Biochemist: The starting design is a nanobody against a DUF2835 domain-containing protein.

The target reads: MPRYHLHLEISREAFLQYYSGAAAAVVARSAEGPRVRFPASALRPFVGHDGINGRFVLTVDEHNRLQSLDRVD

The nanobody reads: QVQLVESGGGMVQPGGSLRLSCAASGFTFSSYAMAWVRRAPGKGPEWVSTISSGGGSTYYADSVKGRFTISRDNAKNTLYLQMNSLKPEDTALYYCARIREIVVDGPPLDFDYWGQGTQVTVSS

Predicted starting complex, target first:
């Protein structure tokens, strides 16, 4: 399954203001080359007091459907 | 030094079939969605088909649905287009294109590299 390594820095304020809607998306450049656009809701389990800061691996199936988003640092 | 090299074009009668190939090098092929785009004489580029990076999702222009099949072999870094039931309006220079953005749960949007193209001519 394709995997994409992402580095994300989103303040708590920005996440609540711009990324909390049901249709909100995040676009991030991956270490593999392409940009990855994915639902911001996938980040909700990782929102802390300081927002979202870290490295993540996004895994999709062969149909480009989200399988997992994992923090790796 | 991204390279995309198309092959398999030629002349065929209406109703015939062709299989196009695109050899990719200089990038991690399996990380990118890919597309076929064609340019008919005197016309601008027309999107034909797109395939997800893993090969599980495929998308087609209405003019080719049911007749064309996009596929990929990530172990061989190769993209394919099987064209069946060819019509004179399919006559075009066919390009292999790389898509810059992966859209989770959606179709890919942007192309950033093209090959030189392979000519397909359908005439009676």
């Amino acid at each position: 399954m394709p995997r994409y390594h992402l580095h994300l820095e989103i303040s708590r304020e920005a996440f609540l203001q711009y990324y909390s809607g049901a249709a909100a998306a995040v676009v991030a450049r991956s270490a593999e080359g392409p940009r990855v656009r994915f639902p911001a809701s996938a980040l909700r389990p990782f929102v802390g007091h300081d927002g979202i800061n870290g490295r993540f691996v996004l895994t999709v199936d062969e149909h480009n459907r989200l399988q997992s988003l994992d923090r790796v640092d | 030094q991204v390279q995309l090299v198309e092959s398999g074009g030629g002349m065929v009668q209406p109703g015939g079939s062709l299989r196009l190939s695109c050899a990719a090098s200089g990038f991690t092929f399996s990380s990118y969605a890919m597309a076929w785009v064609r340019r008919a004489p005197g016309k601008g580029p027309e999107w034909v088909s797109t395939i997800s990076s893993g090969g599980g999702s495929t998308y087609y222009a209405d003019s080719v649905k049911g007749r064309f099949t996009i596929s990929r072999d990530n172990a061989k870094n190769t993209l394919y287009l099987q064209m069946n039931s060819l019509k004179p309006e399919d006559t075009a220079l066919y390009y292999c294109a790389r898509i810059r953005e992966i859209v989770v749960d959606g179709p890919p949007l942007d192309f950033d590299y093209w090959g030189q193209g392979t000519q397909v001519t359908v005439s009676s």

How does it sit?

Structural biologist: Every structure and binding outcome here is a computer prediction, with nothing measured. Numbering runs sequentially along each chain, without an antibody scheme.

The binder's CDR3 loop lies along a target strand, with Arg100, Ile102 and Val104 making backbone hydrogen bonds to the stretch from Arg35 to Arg37. In CDR1, Ser31 bonds to target Tyr4, and Tyr32 rests against target Gly33 and Pro34. CDR2 reaches target Tyr4 through Ser53, and the target loop carrying Glu62 and His63 through Ser52 and Gly56.

Biochemist: What does D105G in CDR3 do?

Structural biologist: Predicted binding is about the same, so the start remains our working design. Binder Asp105 bonds to target Asn64 backbone to backbone, and glycine keeps that bond. The side chain seems to add little in this setting.

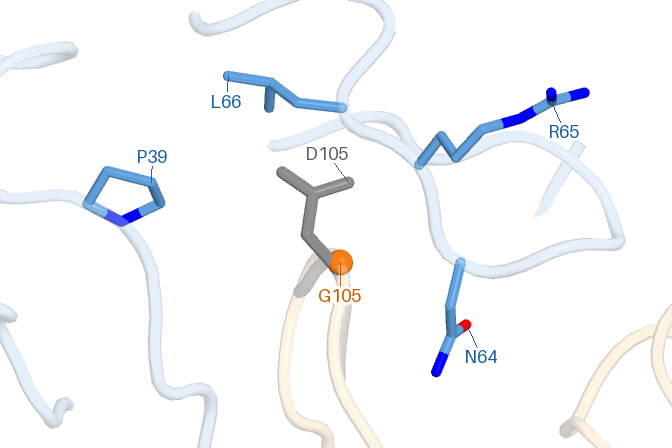
D105G is shown near target Pro39, Asn64, Arg65 and Leu66, with old side chains gray, new ones orange and target residues blue in all close-ups. In every panel, a dashed line is a polar contact in that particular model; some don't hold up in repeat predictions, and the text doesn't count them.

Biochemist: And S57K+R100D?

Structural biologist: That design is predicted to bind better and becomes the working design. In CDR3, Arg100 held a positive charge beside target Arg35. Aspartate keeps the backbone bond and forms salt bridges with target Arg29 and Arg35. In CDR2, Ser57 only grazed the target, whereas lysine lies against its His63.

Elsewhere, binder Asp110 gains a salt bridge to Arg35, while binder Glu101 loses its bridge to target Arg37 and Val104 its packing there. Turning repulsion into attraction is a plausible explanation, but neither swap can be credited alone.

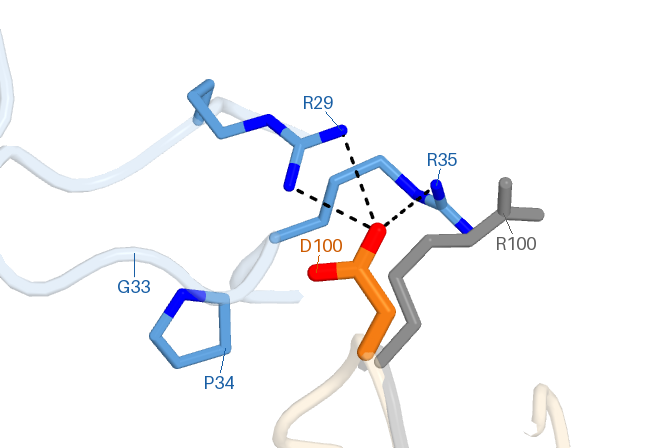
R100D is shown with target Arg29, Gly33, Pro34 and Arg35.

Biochemist: What about Y32I in CDR1?

Structural biologist: It is predicted to bind worse, so tyrosine stays. The ring covered target Gly33 and Pro34, while isoleucine finds no lasting contact. The binder shifts, bringing its Ala33 onto target Pro34 and its Trp47 onto target Pro2 and Glu62, but losing the hydrogen bonds from its Ser31, Ser52 and Ser53. The flat ring probably helps set the whole binder's orientation.

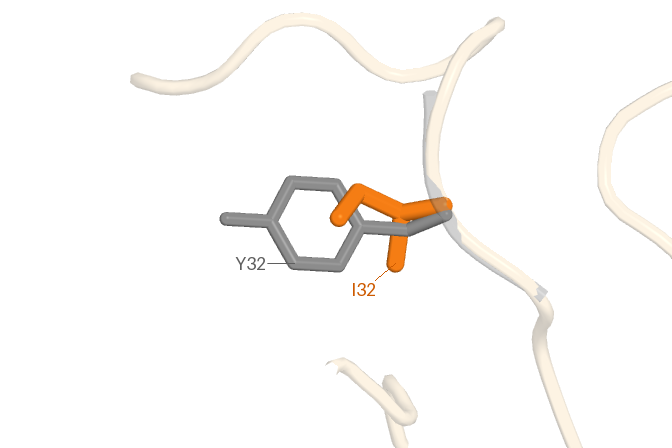
Y32I is shown with no target residue close enough to draw.

Biochemist: How does E101L+I102F fare in CDR3?

Structural biologist: Worse binding is predicted, and both swaps are dropped. Binder Glu101 only brushed target Pro34 and Arg35, but Ile102 nestled against target Tyr4 and Pro34 while its backbone bonded to Arg35 and Arg37. The new design has no reliable placement, so I can't describe its contacts or divide the blame.

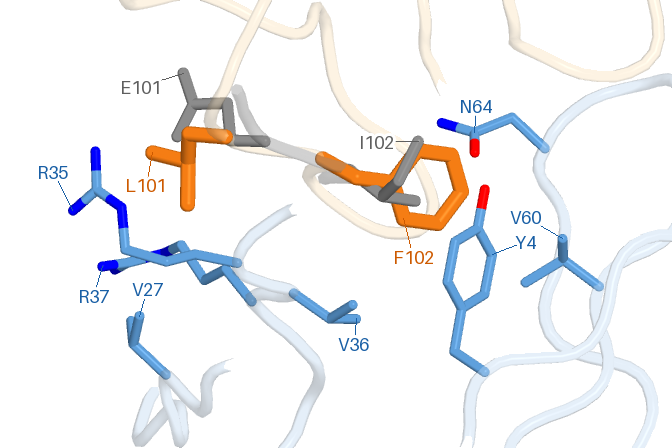
E101L+I102F is shown with target Tyr4, Val27, Arg35, Val36, Arg37, Val60 and Asn64.

Biochemist: And I102W alone?

Structural biologist: That is predicted to bind far worse. Isoleucine's fit against target Tyr4 and Pro34 gives way to an uncertain pose. Tryptophan may be too bulky for a spot where the backbones must come close enough to pair.

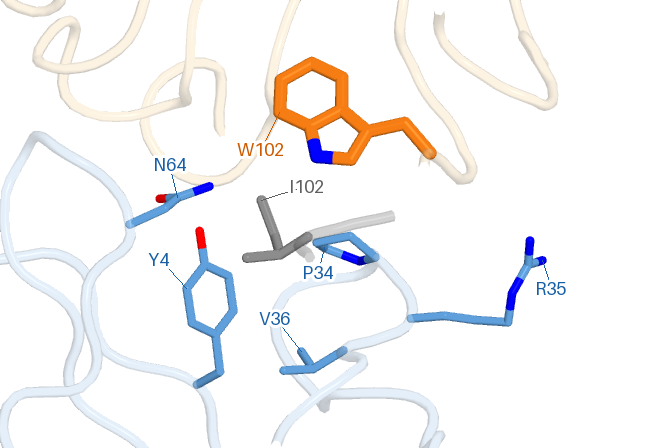
I102W is shown with target Tyr4, Pro34, Arg35, Val36 and Asn64.

Biochemist: What about a smaller residue, I102S?

Structural biologist: Again the prediction is far worse binding, with no dependable pose. Serine is polar and offers little surface to target Tyr4 and Pro34. Taken together, these designs suggest the position needs a medium-sized hydrophobic side chain, and binder Ile102 stays.

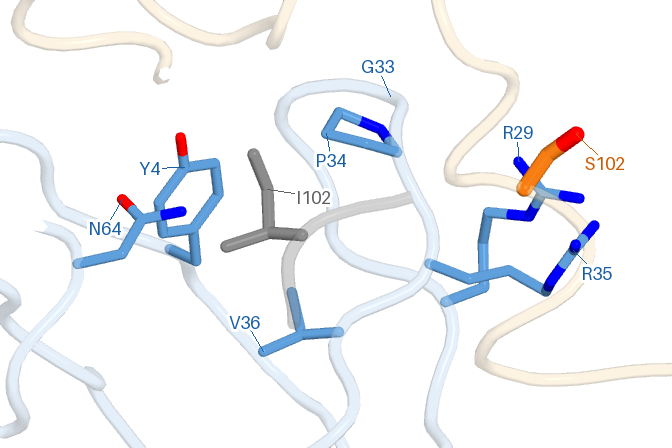
I102S is shown with target Tyr4, Arg29, Gly33, Pro34, Arg35, Val36 and Asn64.

Biochemist: Back in CDR1, what does S31R do?

Structural biologist: It is expected to bind worse and isn't kept. Binder Ser31 bonded to target Tyr4 through its backbone, which arginine could in principle also do. The new complex is too uncertain for contacts to explain the decline.

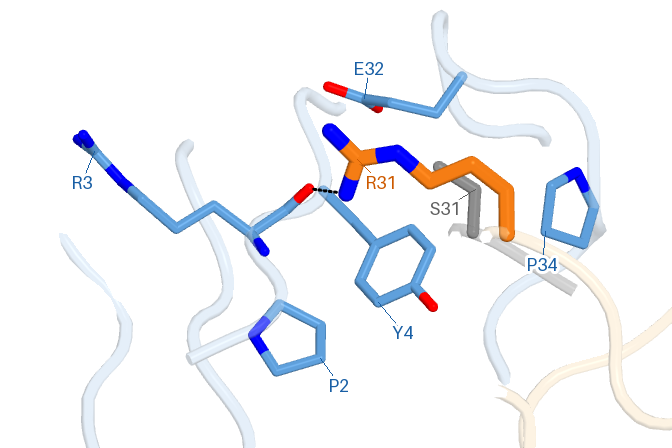
S31R is shown with target Pro2, Arg3, Tyr4, Glu32 and Pro34.

Biochemist: And L109D in CDR3?

Structural biologist: This one is predicted to bind better, and the swap joins the working design. Neither leucine nor aspartate touches the target steadily, yet binder Glu101 gains a salt bridge to target Arg35, and binder Val104 gains contact with target Leu58. The effect looks indirect, perhaps through loop shape or through extra negative charge on a loop that faces arginines.

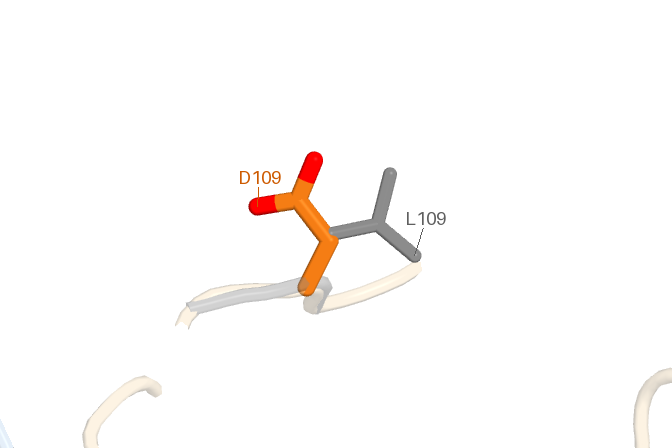
L109D is shown with no target residue within drawing range.

Biochemist: What happens with S52D in CDR2?

Structural biologist: Predicted binding is far worse, so serine stays. Binder Ser52 hydrogen-bonded to the backbone of target Glu62, and the aspartate design can't be placed with confidence. Aspartate lacks serine's donor hydroxyl and would bring negative charge near a glutamate, either of which could hurt.

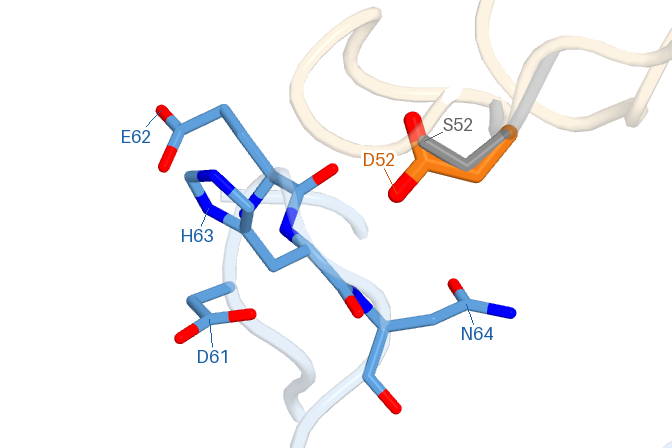
S52D is shown with target Asp61, Glu62, His63 and Asn64.

Biochemist: How about D105W?

Structural biologist: It is predicted to bind far worse and is set aside. In the working design, Asp105 leans on target Arg65 as well as bonding to Asn64. With tryptophan, no trustworthy pose emerges. Since glycine was tolerated earlier, excess bulk seems a likelier cause than lost charge.

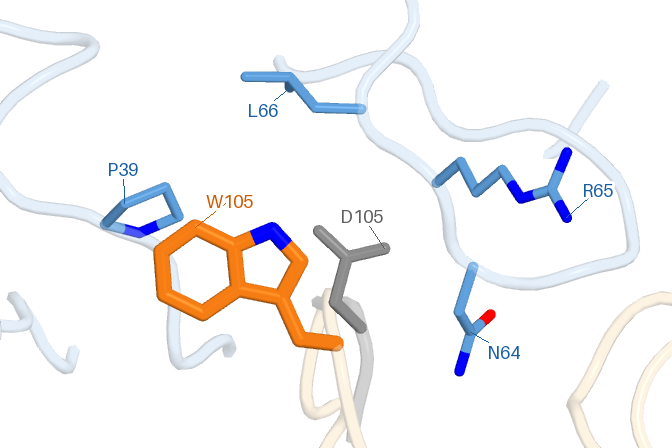
D105W is shown with target Pro39, Asn64, Arg65 and Leu66.

Biochemist: And G56R in CDR2?

Structural biologist: Far worse binding is predicted, so glycine is retained. Binder Gly56 used its backbone to bond with target Glu62 and His63. Arginine instead lies against Glu62 and forms a salt bridge with it, while the hydrogen bonds from binder Ser31, Ser52 and Ser53 disappear. Glycine probably permits a close fit that the new charge pair can't make up for.

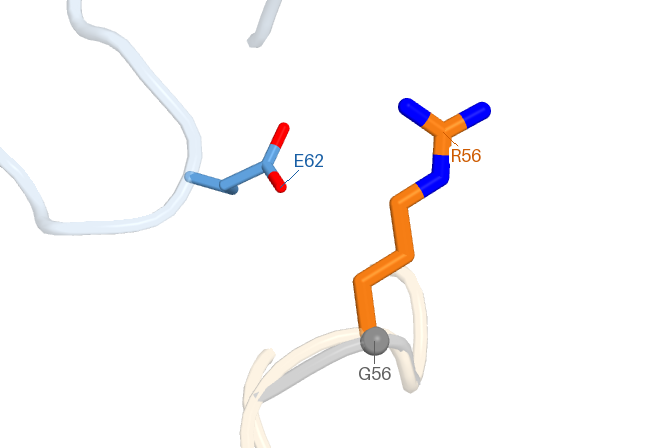
G56R is shown with target Glu62.

Biochemist: What does V104Y in CDR3 give?

Structural biologist: A design predicted to bind far worse, which is discarded. Binder Val104 sat in a hydrophobic patch of target Phe38, Pro39, Leu58 and Leu66, with its backbone bonded to Arg37. Tyrosine leaves the pose unresolved. I suspect its long ring and hydroxyl don't fit where compact valine does.

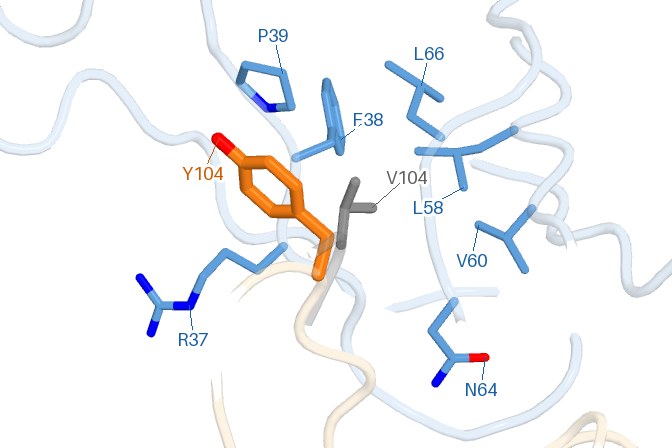
V104Y is shown with target Arg37, Phe38, Pro39, Leu58, Val60, Asn64 and Leu66.

Biochemist: And G54Y+V103Y?

Structural biologist: The pair is expected to bind far worse, and neither swap is kept. In CDR2, Gly54 just skimmed target Pro2 and Glu62, while in CDR3, Val103 rested on target Arg37. Either new ring might crowd the interface, but without a credible pose or separate swaps I can't say which.

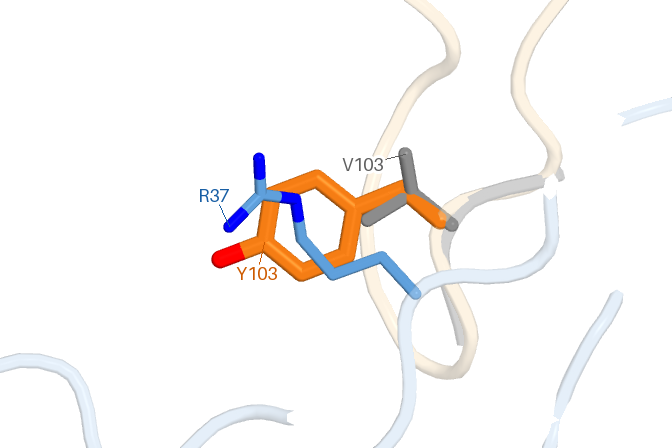
V103Y is shown with target Arg37.

Biochemist: What about I99A, early in CDR3?

Structural biologist: It is predicted to bind far better and becomes the working design. Neither residue has a stable contact with the target, and binder Val104 even loses touch with target Leu58, so the contacts don't explain the gain. A smaller side chain may let the loop settle more easily against the target strand.

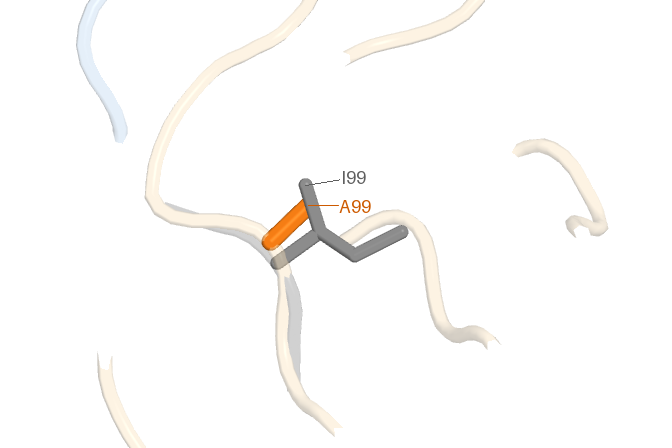
I99A is shown with no target residue near enough to include.

Biochemist: How does K57H+E101Y do?

Structural biologist: Its predicted binding is far worse, so the working design stands. Binder Lys57 lay against target His63, and binder Glu101 both touched target Arg35 and formed a salt bridge with it. The new contacts can't be assigned reliably. Tyrosine couldn't keep that salt bridge, but the histidine may contribute too.

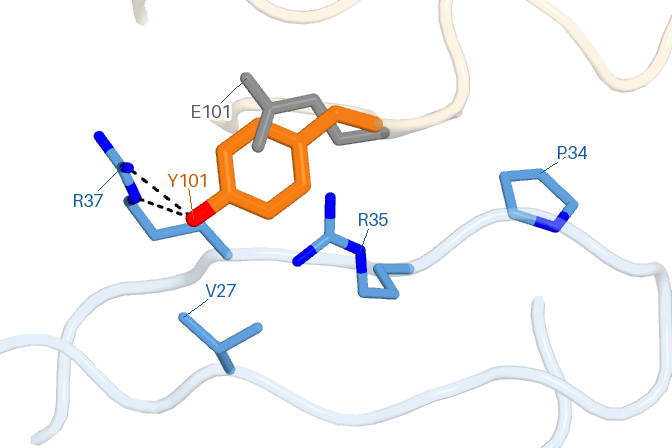
E101Y is shown with target Val27, Pro34, Arg35 and Arg37.

Biochemist: And Y32I+E101D?

Structural biologist: That too is predicted to bind far worse, with no settled pose, and is dropped. It removes the binder's ring from target Gly33 and Pro34 and shortens the acid that reached target Arg35. Y32I was unfavorable alone in an earlier design, so this doesn't establish that aspartate is harmful at 101.

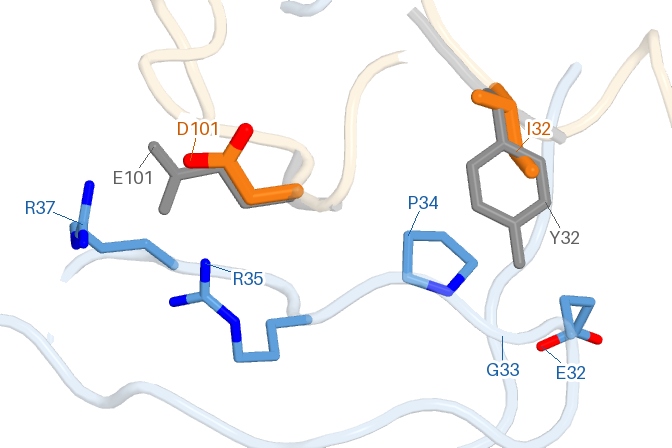
Y32I+E101D is shown with target Glu32, Gly33, Pro34, Arg35 and Arg37.

Biochemist: What does D105T do?

Structural biologist: The prediction is far worse binding, so aspartate stays. Threonine keeps both the backbone bond to target Asn64 and the contact with Arg65, leaving the result unexplained by contacts. Given glycine and tryptophan, the position may dislike bulk or branching near the backbone, though each swap entered a different working design.

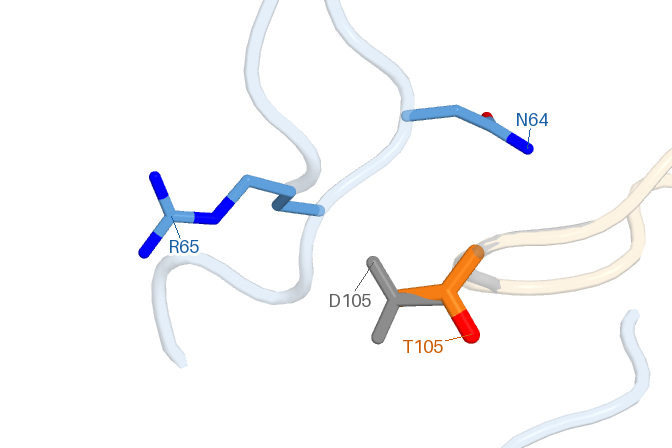
D105T is shown with target Asn64 and Arg65.

Biochemist: And S31K+D100E?

Structural biologist: It is predicted to bind worse and isn't adopted. Binder Lys31 keeps serine's bond to target Tyr4, adds one to the backbone of Arg3, and lies against Tyr4 and Glu32. Binder Glu100 still pairs with target Arg35 but lacks aspartate's salt bridge to Arg29. Binder Asp110 also loses its bridge to Arg35, although Glu101 gains one to target Arg37. The disturbed charge network may outweigh the added contacts, but the swaps aren't separated.

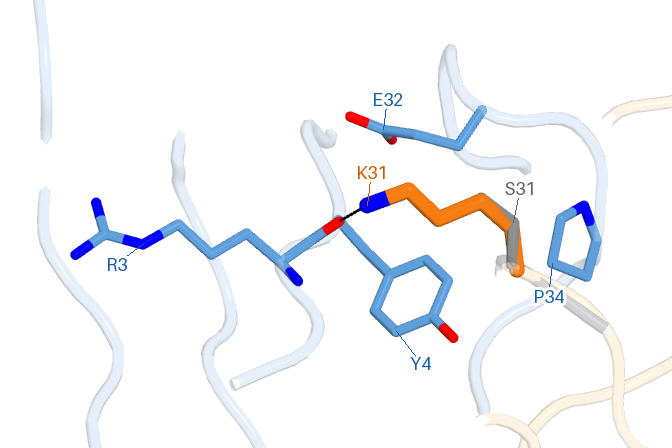
S31K is shown with target Arg3, Tyr4, Glu32 and Pro34.

Biochemist: Which design comes out best overall?

Structural biologist: The one carrying S57K+I99A+R100D+L109D. It is predicted to bind far better than the start, and its interface is modelled with confidence.

Its sequence is: QVQLVESGGGMVQPGGSLRLSCAASGFTFSSYAMAWVRRAPGKGPEWVSTISSGGGKTYYADSVKGRFTISRDNAKNTLYLQMNSLKPEDTALYYCARADEIVVDGPPDDFDYWGQGTQVTVSS

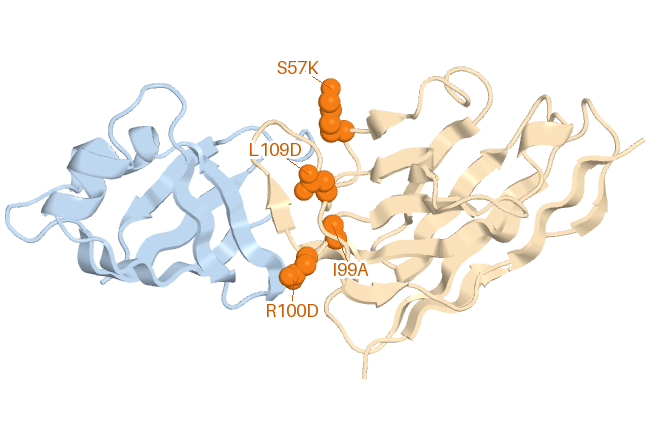
The whole final complex is shown with the target pale blue, the binder pale orange and side chains that differ from the start as orange spheres.

Biochemist: So what does this target want from a binder?

Structural biologist: The predictions favor a CDR3 that pairs its backbone with the target strand from Arg35 to Arg37, with compact hydrophobic side chains at Ile102 and Val104. They favor acids around it, with binder Asp100, Glu101 and Asp110 engaging target Arg35 and Asp100 also reaching Arg29. Away from direct contact, they prefer small alanine at binder position 99 and aspartate at 109.

In the binder's other loops, they favor aromatic Tyr32 over target Gly33 and Pro34, and small Ser31, Ser52, Ser53 and Gly56 making close hydrogen bonds. Lys57 fits against target His63, though its own contribution isn't isolated.

They argue against large aromatics at binder positions 102, 104 and 105, serine at 102, threonine at 105, aspartate at 52, and arginine at 31 or 56. They also discourage gaining a new contact at the cost of the existing hydrogen-bond network.